Engineer: This site on a GIY-YIG nuclease family protein from the Rhizobium/Agrobacterium group mixes exposed hydrocarbon and tyrosine rings with charged side chains. A binder has to cover the greasy parts without leaving polar groups buried and unpaired.

The target sequence is: MTAFVYMMADKPRGVIYTGVTSDLAKRAWEHRNNVHEGYTSKYKAKNLVWSEIHPNIVLAIQREKSLKRYLREWKIRLIEGLNPTWMDLFERLDEIENVYSPHPKTKMWTDYN

The starting 70-residue minibinder is: SEEERERRGRRILDDMIFKVTQITDAKRAGDPEGAEYYRNKAIALLVEFAEVIGLSEEDQQLLFEVIENL

Structure prediction before any mutation:
């Protein structure tokens, strides 16, 4: 079962929310439309700025737990390493989902953009 | 049908994984009661997911252990 670990932001180097999902397009849409309750709704982060595909859901859950403990600067380094302009990746989800890459050697958008 | 089973399985899985995110959110907020609430919800969804898609006992147990230790 494939799953994604992802990060949302409100602006470059702004608020960062980390999550895990089995359906990145649906989850990103939900963030953009404020459909969540609880802790998630406190983050006004609507731009999908980073994602990482995992072929194993257990690994994705463990990775998300680890990333939630990252220092903010380490999260920013991950984002800027692959998405230096903090572009909203929602419009390019078909390209992301078609690229299989091992963590952390994933080439998203990558040299292609 | 197989397509209906797969769609239902994917919906249950997505709901379960969102509850997982809510466990970790609750723990970072210092809310152990909230974390336990979402953990119980995630486990209930795991059971339903395993039934719908025929998850192996090994995979079911592995997911259960992961959720329990969040």
């Amino acid at each position: 079962m494939t799953a994604f670990v992802y990060m949302m932001a409100d602006k470059p180097r702004g608020v960062i929310y980390t999550g895990v999902t089995s359906d990145l397009a649906k989850r990103a849409w939900e963030h953009r439309n404020n459909v969540h309750e609880g802790y998630t709704s406190k983050y006004k982060a609507k731009n999908l700025v980073w994602s990482e595909i995992h072929p194993n859901i257990v690994l994705a859950i463990q990775r998300e737990k680890s990333l939630k403990r990252y220092l903010r600067e380490w999260k920013i380094r991950l984002i800027e390493g692959l998405n230096p302009t903090w572009m909203d990746l929602f419009e390019r989800l078909d390209e992301i989902e078609n690229v299989y890459s091992p963590h952390p050697k994933t080439k998203m958008w990558t040299d292609y953009n | 049908s197989e397509e209906e089973r797969e769609r239902r399985g994917r919906r249950i899985l997505d709901d379960m994984i969102f509850k997982v995110t809510q466990i970790t959110d609750a723990k970072r907020a210092g809310d152990p009661e909230g974390a336990e609430y979402y953990r119980n919800k995630a486990i209930a969804l795991l059971v339903e997911f395993a039934e719908v898609i025929g998850l192996s006992e090994e995979d079911q147990q592995l997911l259960f252990e992961v959720i329990e230790n969040l």

Analyst: Every structure and binding effect here is a prediction, unmeasured and possibly mistaken. Each round alters the best design so far, the template.

Engineer: What comes of changing binder phenylalanine 18 to aspartate, in helix 1?

Analyst: Computed binding goes down. The ring lies against target Arg27 and His36, whereas the aspartate variant has no reliable placement. A short carboxylate probably cannot replace that nonpolar surface, even near an arginine.

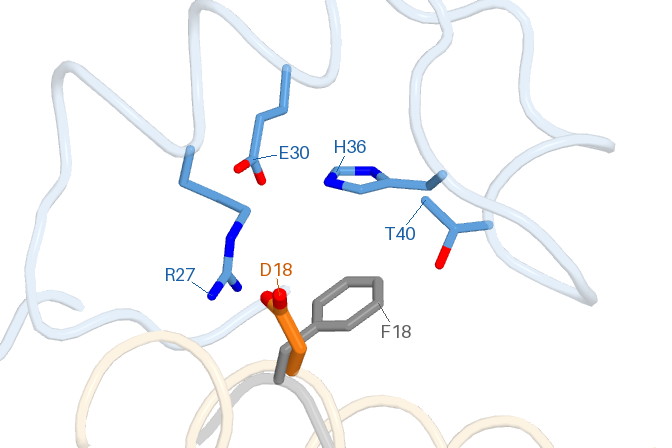
Phenylalanine 18 (gray) to aspartate (orange), overlaid on the template's pose, with target Arg27 and His36 in blue. The close-ups each come from a single predicted structure, whose polar contacts are dashed; the text counts only contacts that most of the models share.

Engineer: And threonine 21 to valine, in the same helix?

Analyst: It is predicted to diminish binding. Threonine touches target Tyr17, and its backbone hydrogen-bonds to target Lys68; with valine, the docking becomes uncertain. Their similar shapes suggest that the hydroxyl matters, though these contacts don't show why.

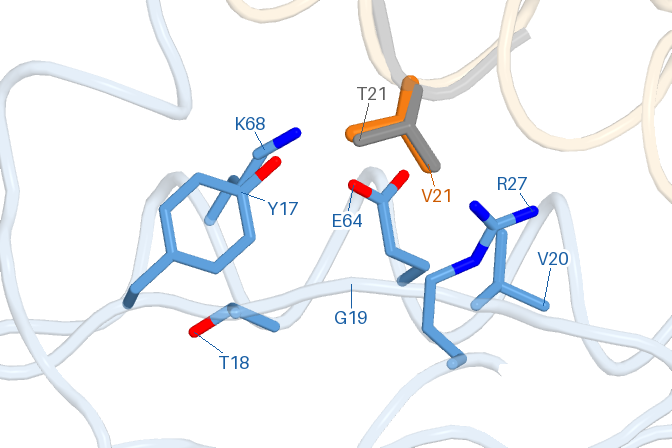
Threonine 21 to valine, with target Tyr17, Val20 and Lys68.

Engineer: What about phenylalanine 18 to tyrosine?

Analyst: That is predicted to be tolerated, without displacing the template. The ring keeps target Arg27, leaves His36, and hydrogen-bonds to target Thr40 and the Glu37 backbone. Binder Asp14 loses hydrogen bonds, which may cancel the gain.

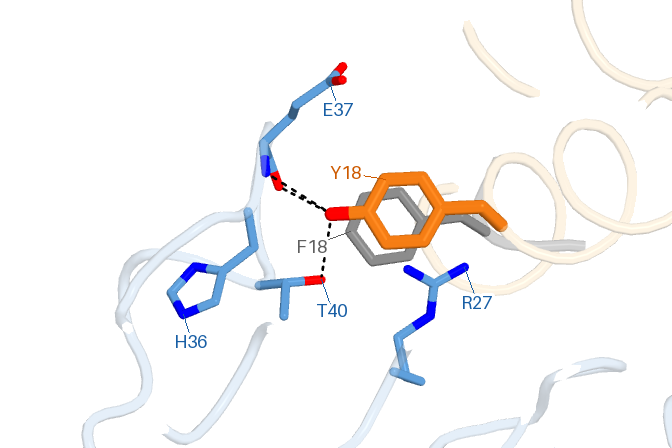
Phenylalanine 18 to tyrosine, with target Arg27, Glu37 and Thr40.

Engineer: How does arginine 28 to glutamate fare, late in helix 1?

Analyst: Computed binding goes up sharply, and this becomes the template. Arginine rests against target Lys68, positive beside positive, while glutamate forms a salt bridge with target Lys42. The reversal plausibly trades repulsion for attraction. Binder Phe18 also gains contact with target Tyr43.

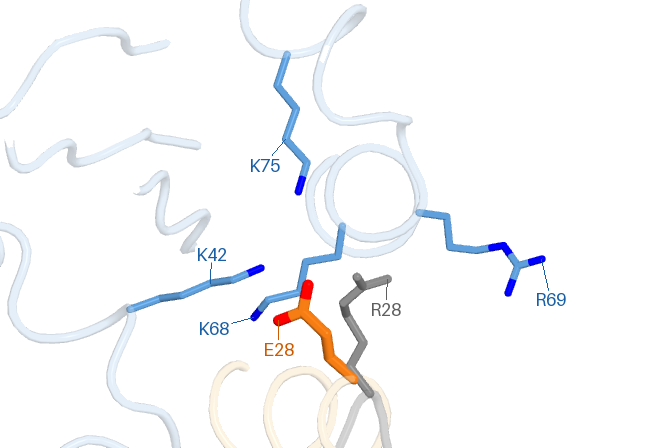
Arginine 28 to glutamate, with target Lys42 and Lys68.

Engineer: Suppose helix 1 takes both arginine 7 to phenylalanine and aspartate 14 to phenylalanine?

Analyst: The pair is predicted to be severely damaging, with no dependable bound arrangement. Binder Arg7 has no consistent target partner, but Asp14 makes salt bridges with target Lys26 and Arg27. Losing those is the likelier cause, although neither substitution is isolated.

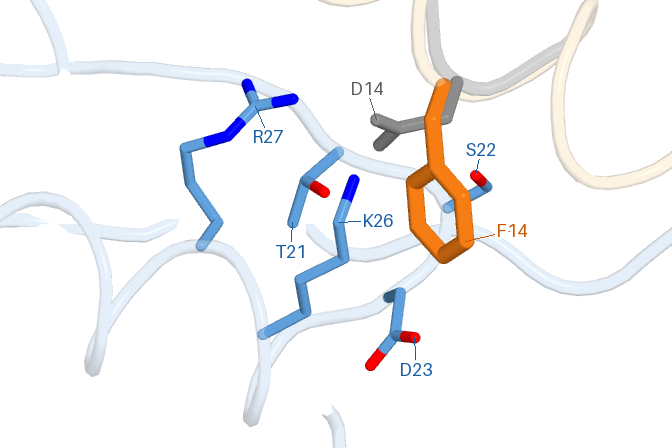
Aspartate 14 to phenylalanine, overlaid on the template's pose, with target Lys26 and Arg27.

Engineer: Over in helix 3, what does valine 66 to lysine do?

Analyst: It is predicted to diminish binding. Valine nestles against target Val58, Ile61 and Gln62. Lysine keeps Val58 and hydrogen-bonds to Gln62 but gives up Ile61. Its charge probably suits this greasy patch poorly.

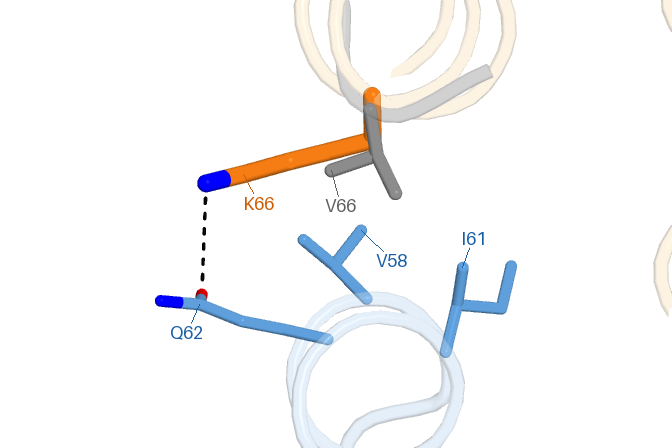
Valine 66 to lysine, with target Val58, Ile61 and Gln62.

Engineer: And valine 66 to alanine, together with glutamine 22 to methionine in helix 1?

Analyst: This round is predicted to be advantageous, so both join Glu28 in the template. Glutamine only grazes target Tyr39, while methionine settles against target Tyr43. Alanine retains just faint contact with target Val58 and Ile61. Methionine's flexible, sulfur-containing chain suits aromatic rings and may supply the gain, but the two effects can't be separated.

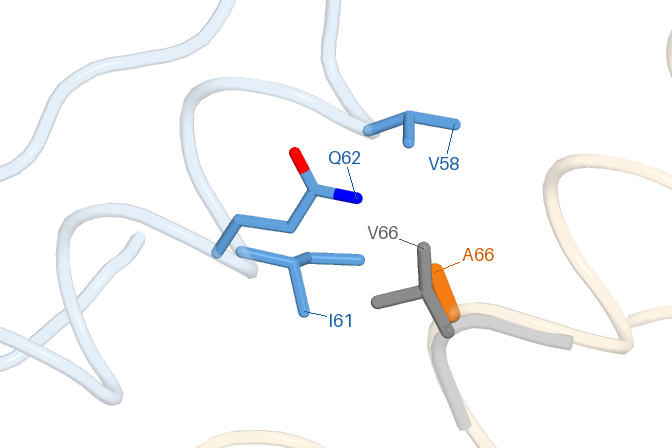
Valine 66 to alanine, with target Val58, Ile61 and Gln62.

Engineer: What follows from leucine 13 to proline, within helix 1?

Analyst: Computed binding goes down steeply. Leucine covers target Met1, Ser22 and Ile57; proline merely brushes the first two. Lacking an amide hydrogen, proline probably disturbs the helix as well.

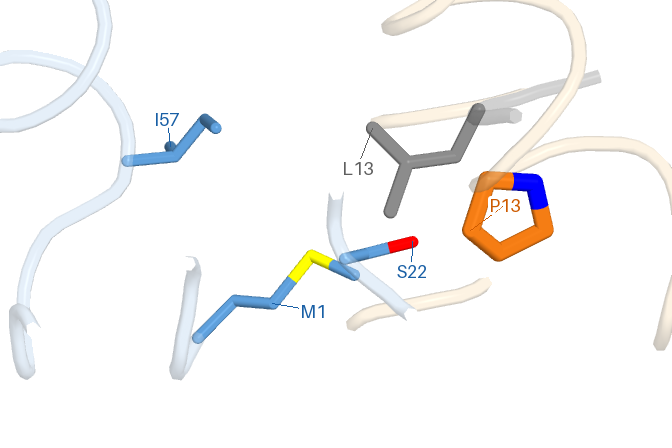
Leucine 13 to proline, with target Met1, Ser22 and Ile57.

Engineer: Further along that helix, aspartate 25 to leucine?

Analyst: It is predicted to diminish binding greatly. Aspartate hydrogen-bonds to target Tyr17, touches Tyr39 and pairs with Lys68. Leucine can make neither polar link, and the variant finds no convincing placement. Those links apparently outweigh any repulsion from nearby target Glu64.

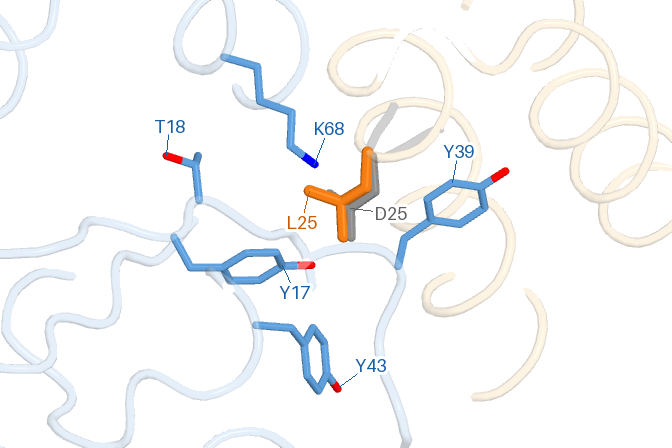
Aspartate 25 to leucine, overlaid on the template's pose, with target Tyr17, Tyr39 and Lys68.

Engineer: How about isoleucine 17 to proline?

Analyst: That is predicted to be highly damaging. From the middle of helix 1, isoleucine presses against target Val20, Thr21, Ser22 and Ile57. With proline the complex is poorly defined, probably because both the packing and the helix suffer.

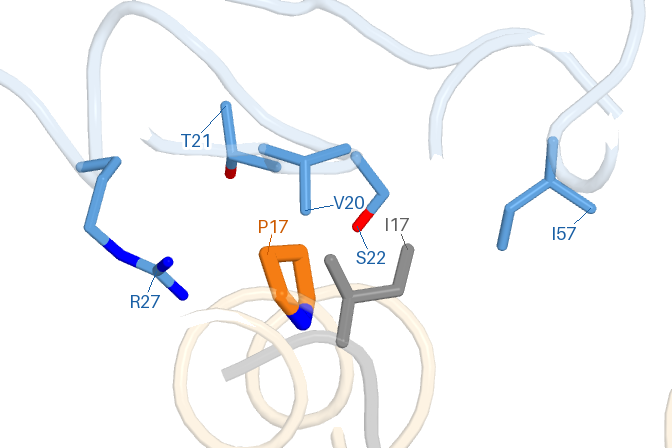
Isoleucine 17 to proline, overlaid on the template's pose, with target Val20, Ser22 and Ile57.

Engineer: In the loop after helix 1, what of aspartate 31 to tyrosine?

Analyst: Computed binding holds steady, and the template keeps aspartate. Both residues lean on target Tyr39, but only aspartate hydrogen-bonds to it. That ring also gains contact with binder Met22 and loses binder Ala29, so the changes may balance.

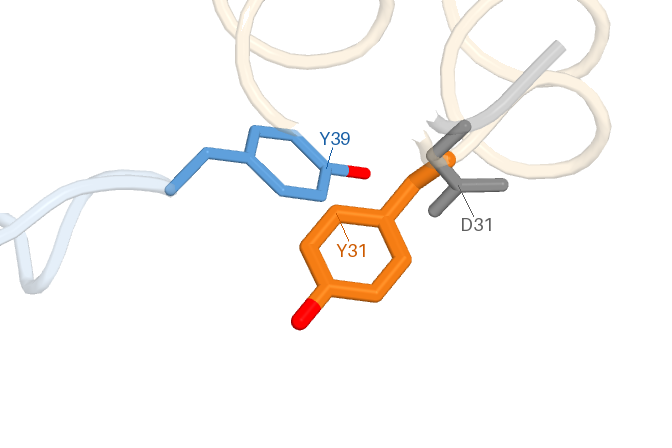
Aspartate 31 to tyrosine, with target Tyr39.

Engineer: And leucine 63 to valine, in helix 3?

Analyst: The substitution is predicted to be tolerated, though it isn't carried forward. Leucine sits against target Val58, while the shorter valine skims Ile57 and Val58. Close packing here seems dispensable.

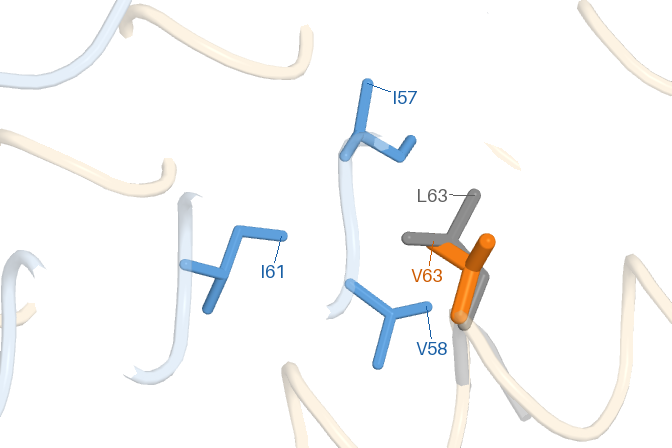
Leucine 63 to valine, with target Ile57 and Val58.

Engineer: What if threonine 21 to leucine accompanies leucine 62 to valine in helix 3?

Analyst: Computed binding goes far down, and no trustworthy pose emerges. In this template, binder Thr21 hydrogen-bonds to the backbone of target Val20, while binder Leu62 hardly reaches target Val58. Replacing that hydroxyl with bulk is the stronger suspect, given the earlier valine result at position 21, but either substitution could contribute.

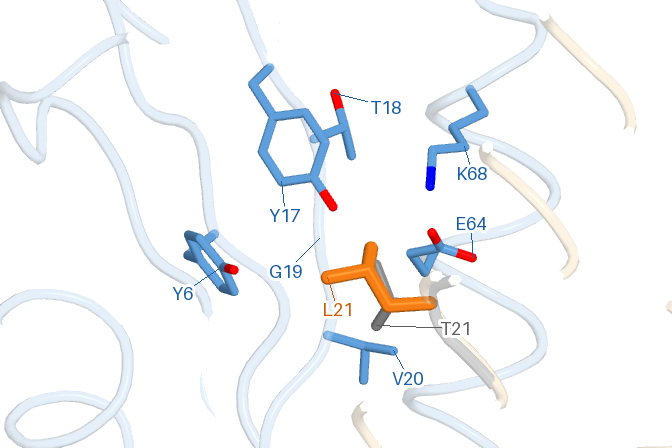
Threonine 21 to leucine, overlaid on the template's pose, with target Tyr17 and Val20.

Engineer: Then leucine 62 to tyrosine, alone?

Analyst: It is predicted to be very damaging, leaving the binder's placement unresolved. Leucine's glancing contact with target Val58 doesn't explain so large an effect. Perhaps the rigid ring crowds the interface or the binder's own helices.

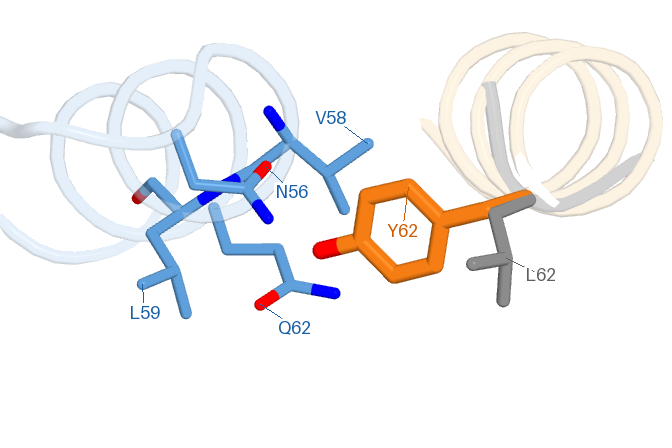
Leucine 62 to tyrosine, overlaid on the template's pose, with target Asn56, Val58 and Leu59.

Engineer: How does phenylalanine 18 to valine do alongside phenylalanine 49 to isoleucine in helix 2?

Analyst: Together they are predicted to diminish binding substantially. Valine keeps target Arg27 but loses His36 and Tyr43, and isoleucine gives up the ring's contact with target Met1. Binder Asp14 also loses its salt bridge to target Arg27. These losses may add up; neither substitution can be blamed alone.

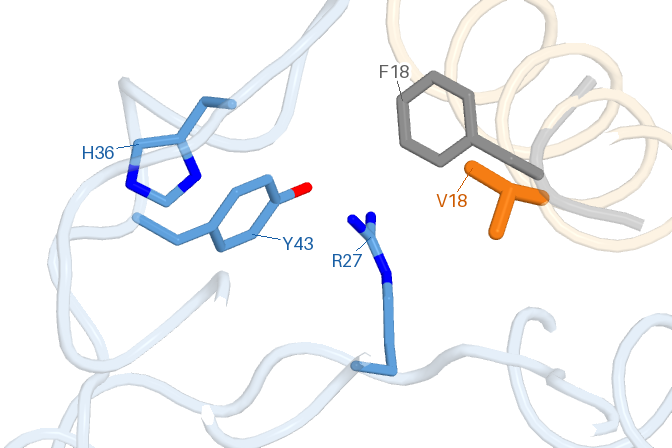
Phenylalanine 18 to valine, with target Arg27, His36 and Tyr43.

Engineer: What happens with leucine 62 to glutamine?

Analyst: Computed binding is essentially unchanged, and so is the template. Either side chain only grazes target Val58. Since a flexible polar residue is accepted, tyrosine's problem is more likely size or shape than polarity.

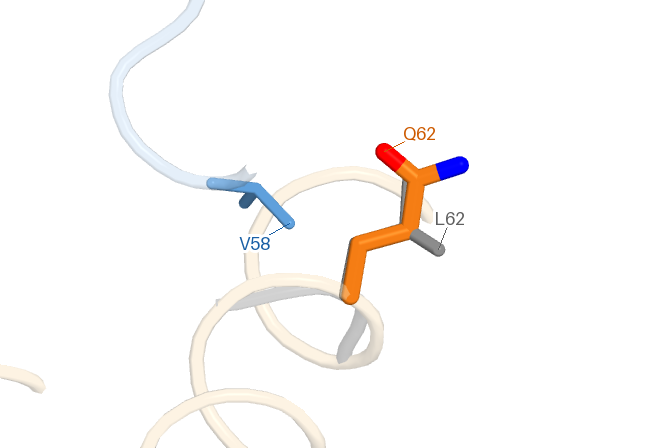
Leucine 62 to glutamine, with target Val58.

Engineer: Back in helix 1, isoleucine 17 to leucine?

Analyst: This is predicted to boost binding greatly, and it enters the template. Leucine keeps target Val20, Thr21 and Ser22 but reaches Ile61 instead of Ile57. Binder Asp14 gains a hydrogen bond to target Thr21, plus backbone hydrogen bonds to Ser22 and Arg27. Moving the side chain's branch one carbon outward may let the helix seat more snugly.

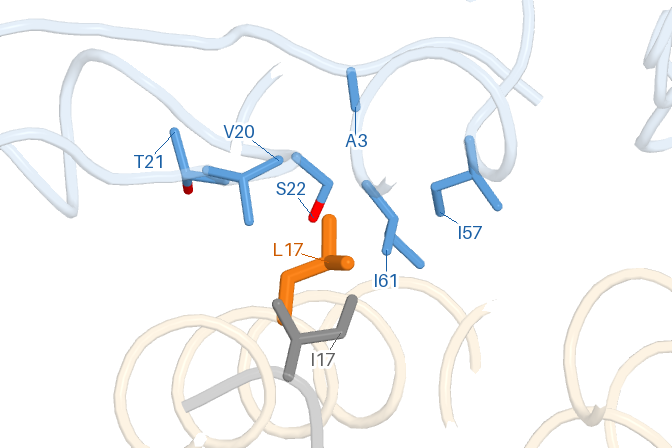
Isoleucine 17 to leucine, with target Val20, Thr21, Ser22, Ile57 and Ile61.

Engineer: And phenylalanine 18 to isoleucine?

Analyst: It is predicted to be tolerated, and the template keeps phenylalanine. Isoleucine holds target Arg27 without His36 or Tyr43. Binder Asp14 loses its links to target Thr21 and Arg27, but a new salt bridge from binder Lys19 to target Glu37 may compensate. A ring therefore appears optional, at least in this template.

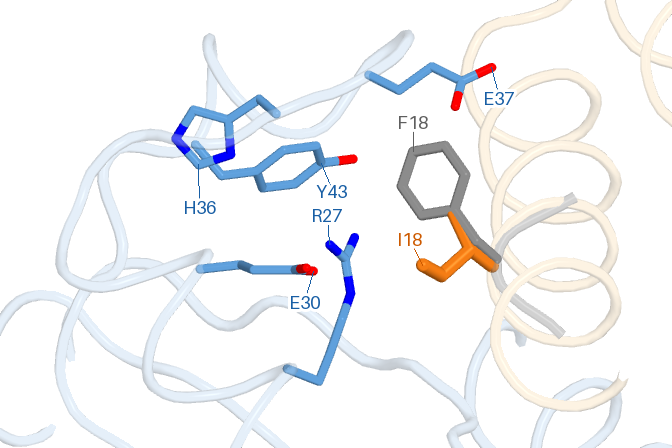
Phenylalanine 18 to isoleucine, with target Arg27, His36, Glu37 and Tyr43.

Engineer: Which design ranks highest overall?

Analyst: The one combining isoleucine 17 to leucine, glutamine 22 to methionine, arginine 28 to glutamate and valine 66 to alanine. Its predicted binding is far better than the starting design's, and its interface is confidently modelled.

Its sequence is: SEEERERRGRRILDDMLFKVTMITDAKEAGDPEGAEYYRNKAIALLVEFAEVIGLSEEDQQLLFEAIENL

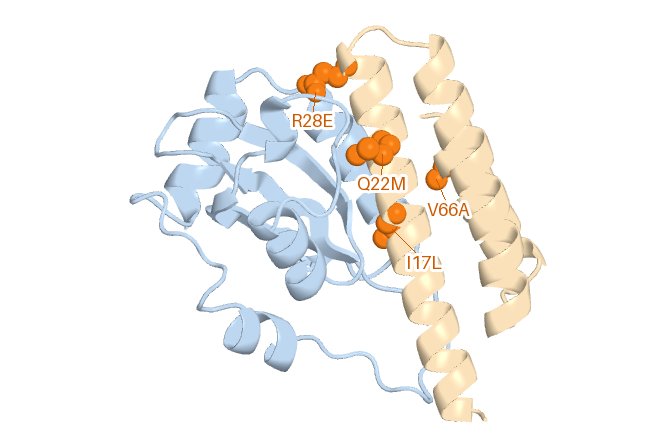
The whole final complex, with the target pale blue, the binder pale orange and side chains that differ from the start as orange spheres.

Engineer: So what does this target want from a binder?

Analyst: The predictions favor an interface carried mainly by helix 1. Binder Leu13 and Leu17 cover the patch around target Val20, Ser22, Ile57 and Ile61, with leucine much preferred to isoleucine at 17. Position 18 suits a sizeable, largely nonpolar side chain against target Arg27. Binder Met22 on target Tyr43 is favored in combination with a small alanine at 66.

They also favor matched polar groups: binder Asp14 by target Lys26 and Arg27, binder Thr21 at the target Val20 backbone, binder Asp25 by target Tyr17 and Lys68, and binder Glu28 by target Lys42. Binder positions 31 and 63 allow some variation.

On the binder, the predictions argue against proline in helix 1, hydrophobic replacements at 21, 25 and probably 14, aspartate at 18, positive charge at 28 or 66, and a bulky ring at 62.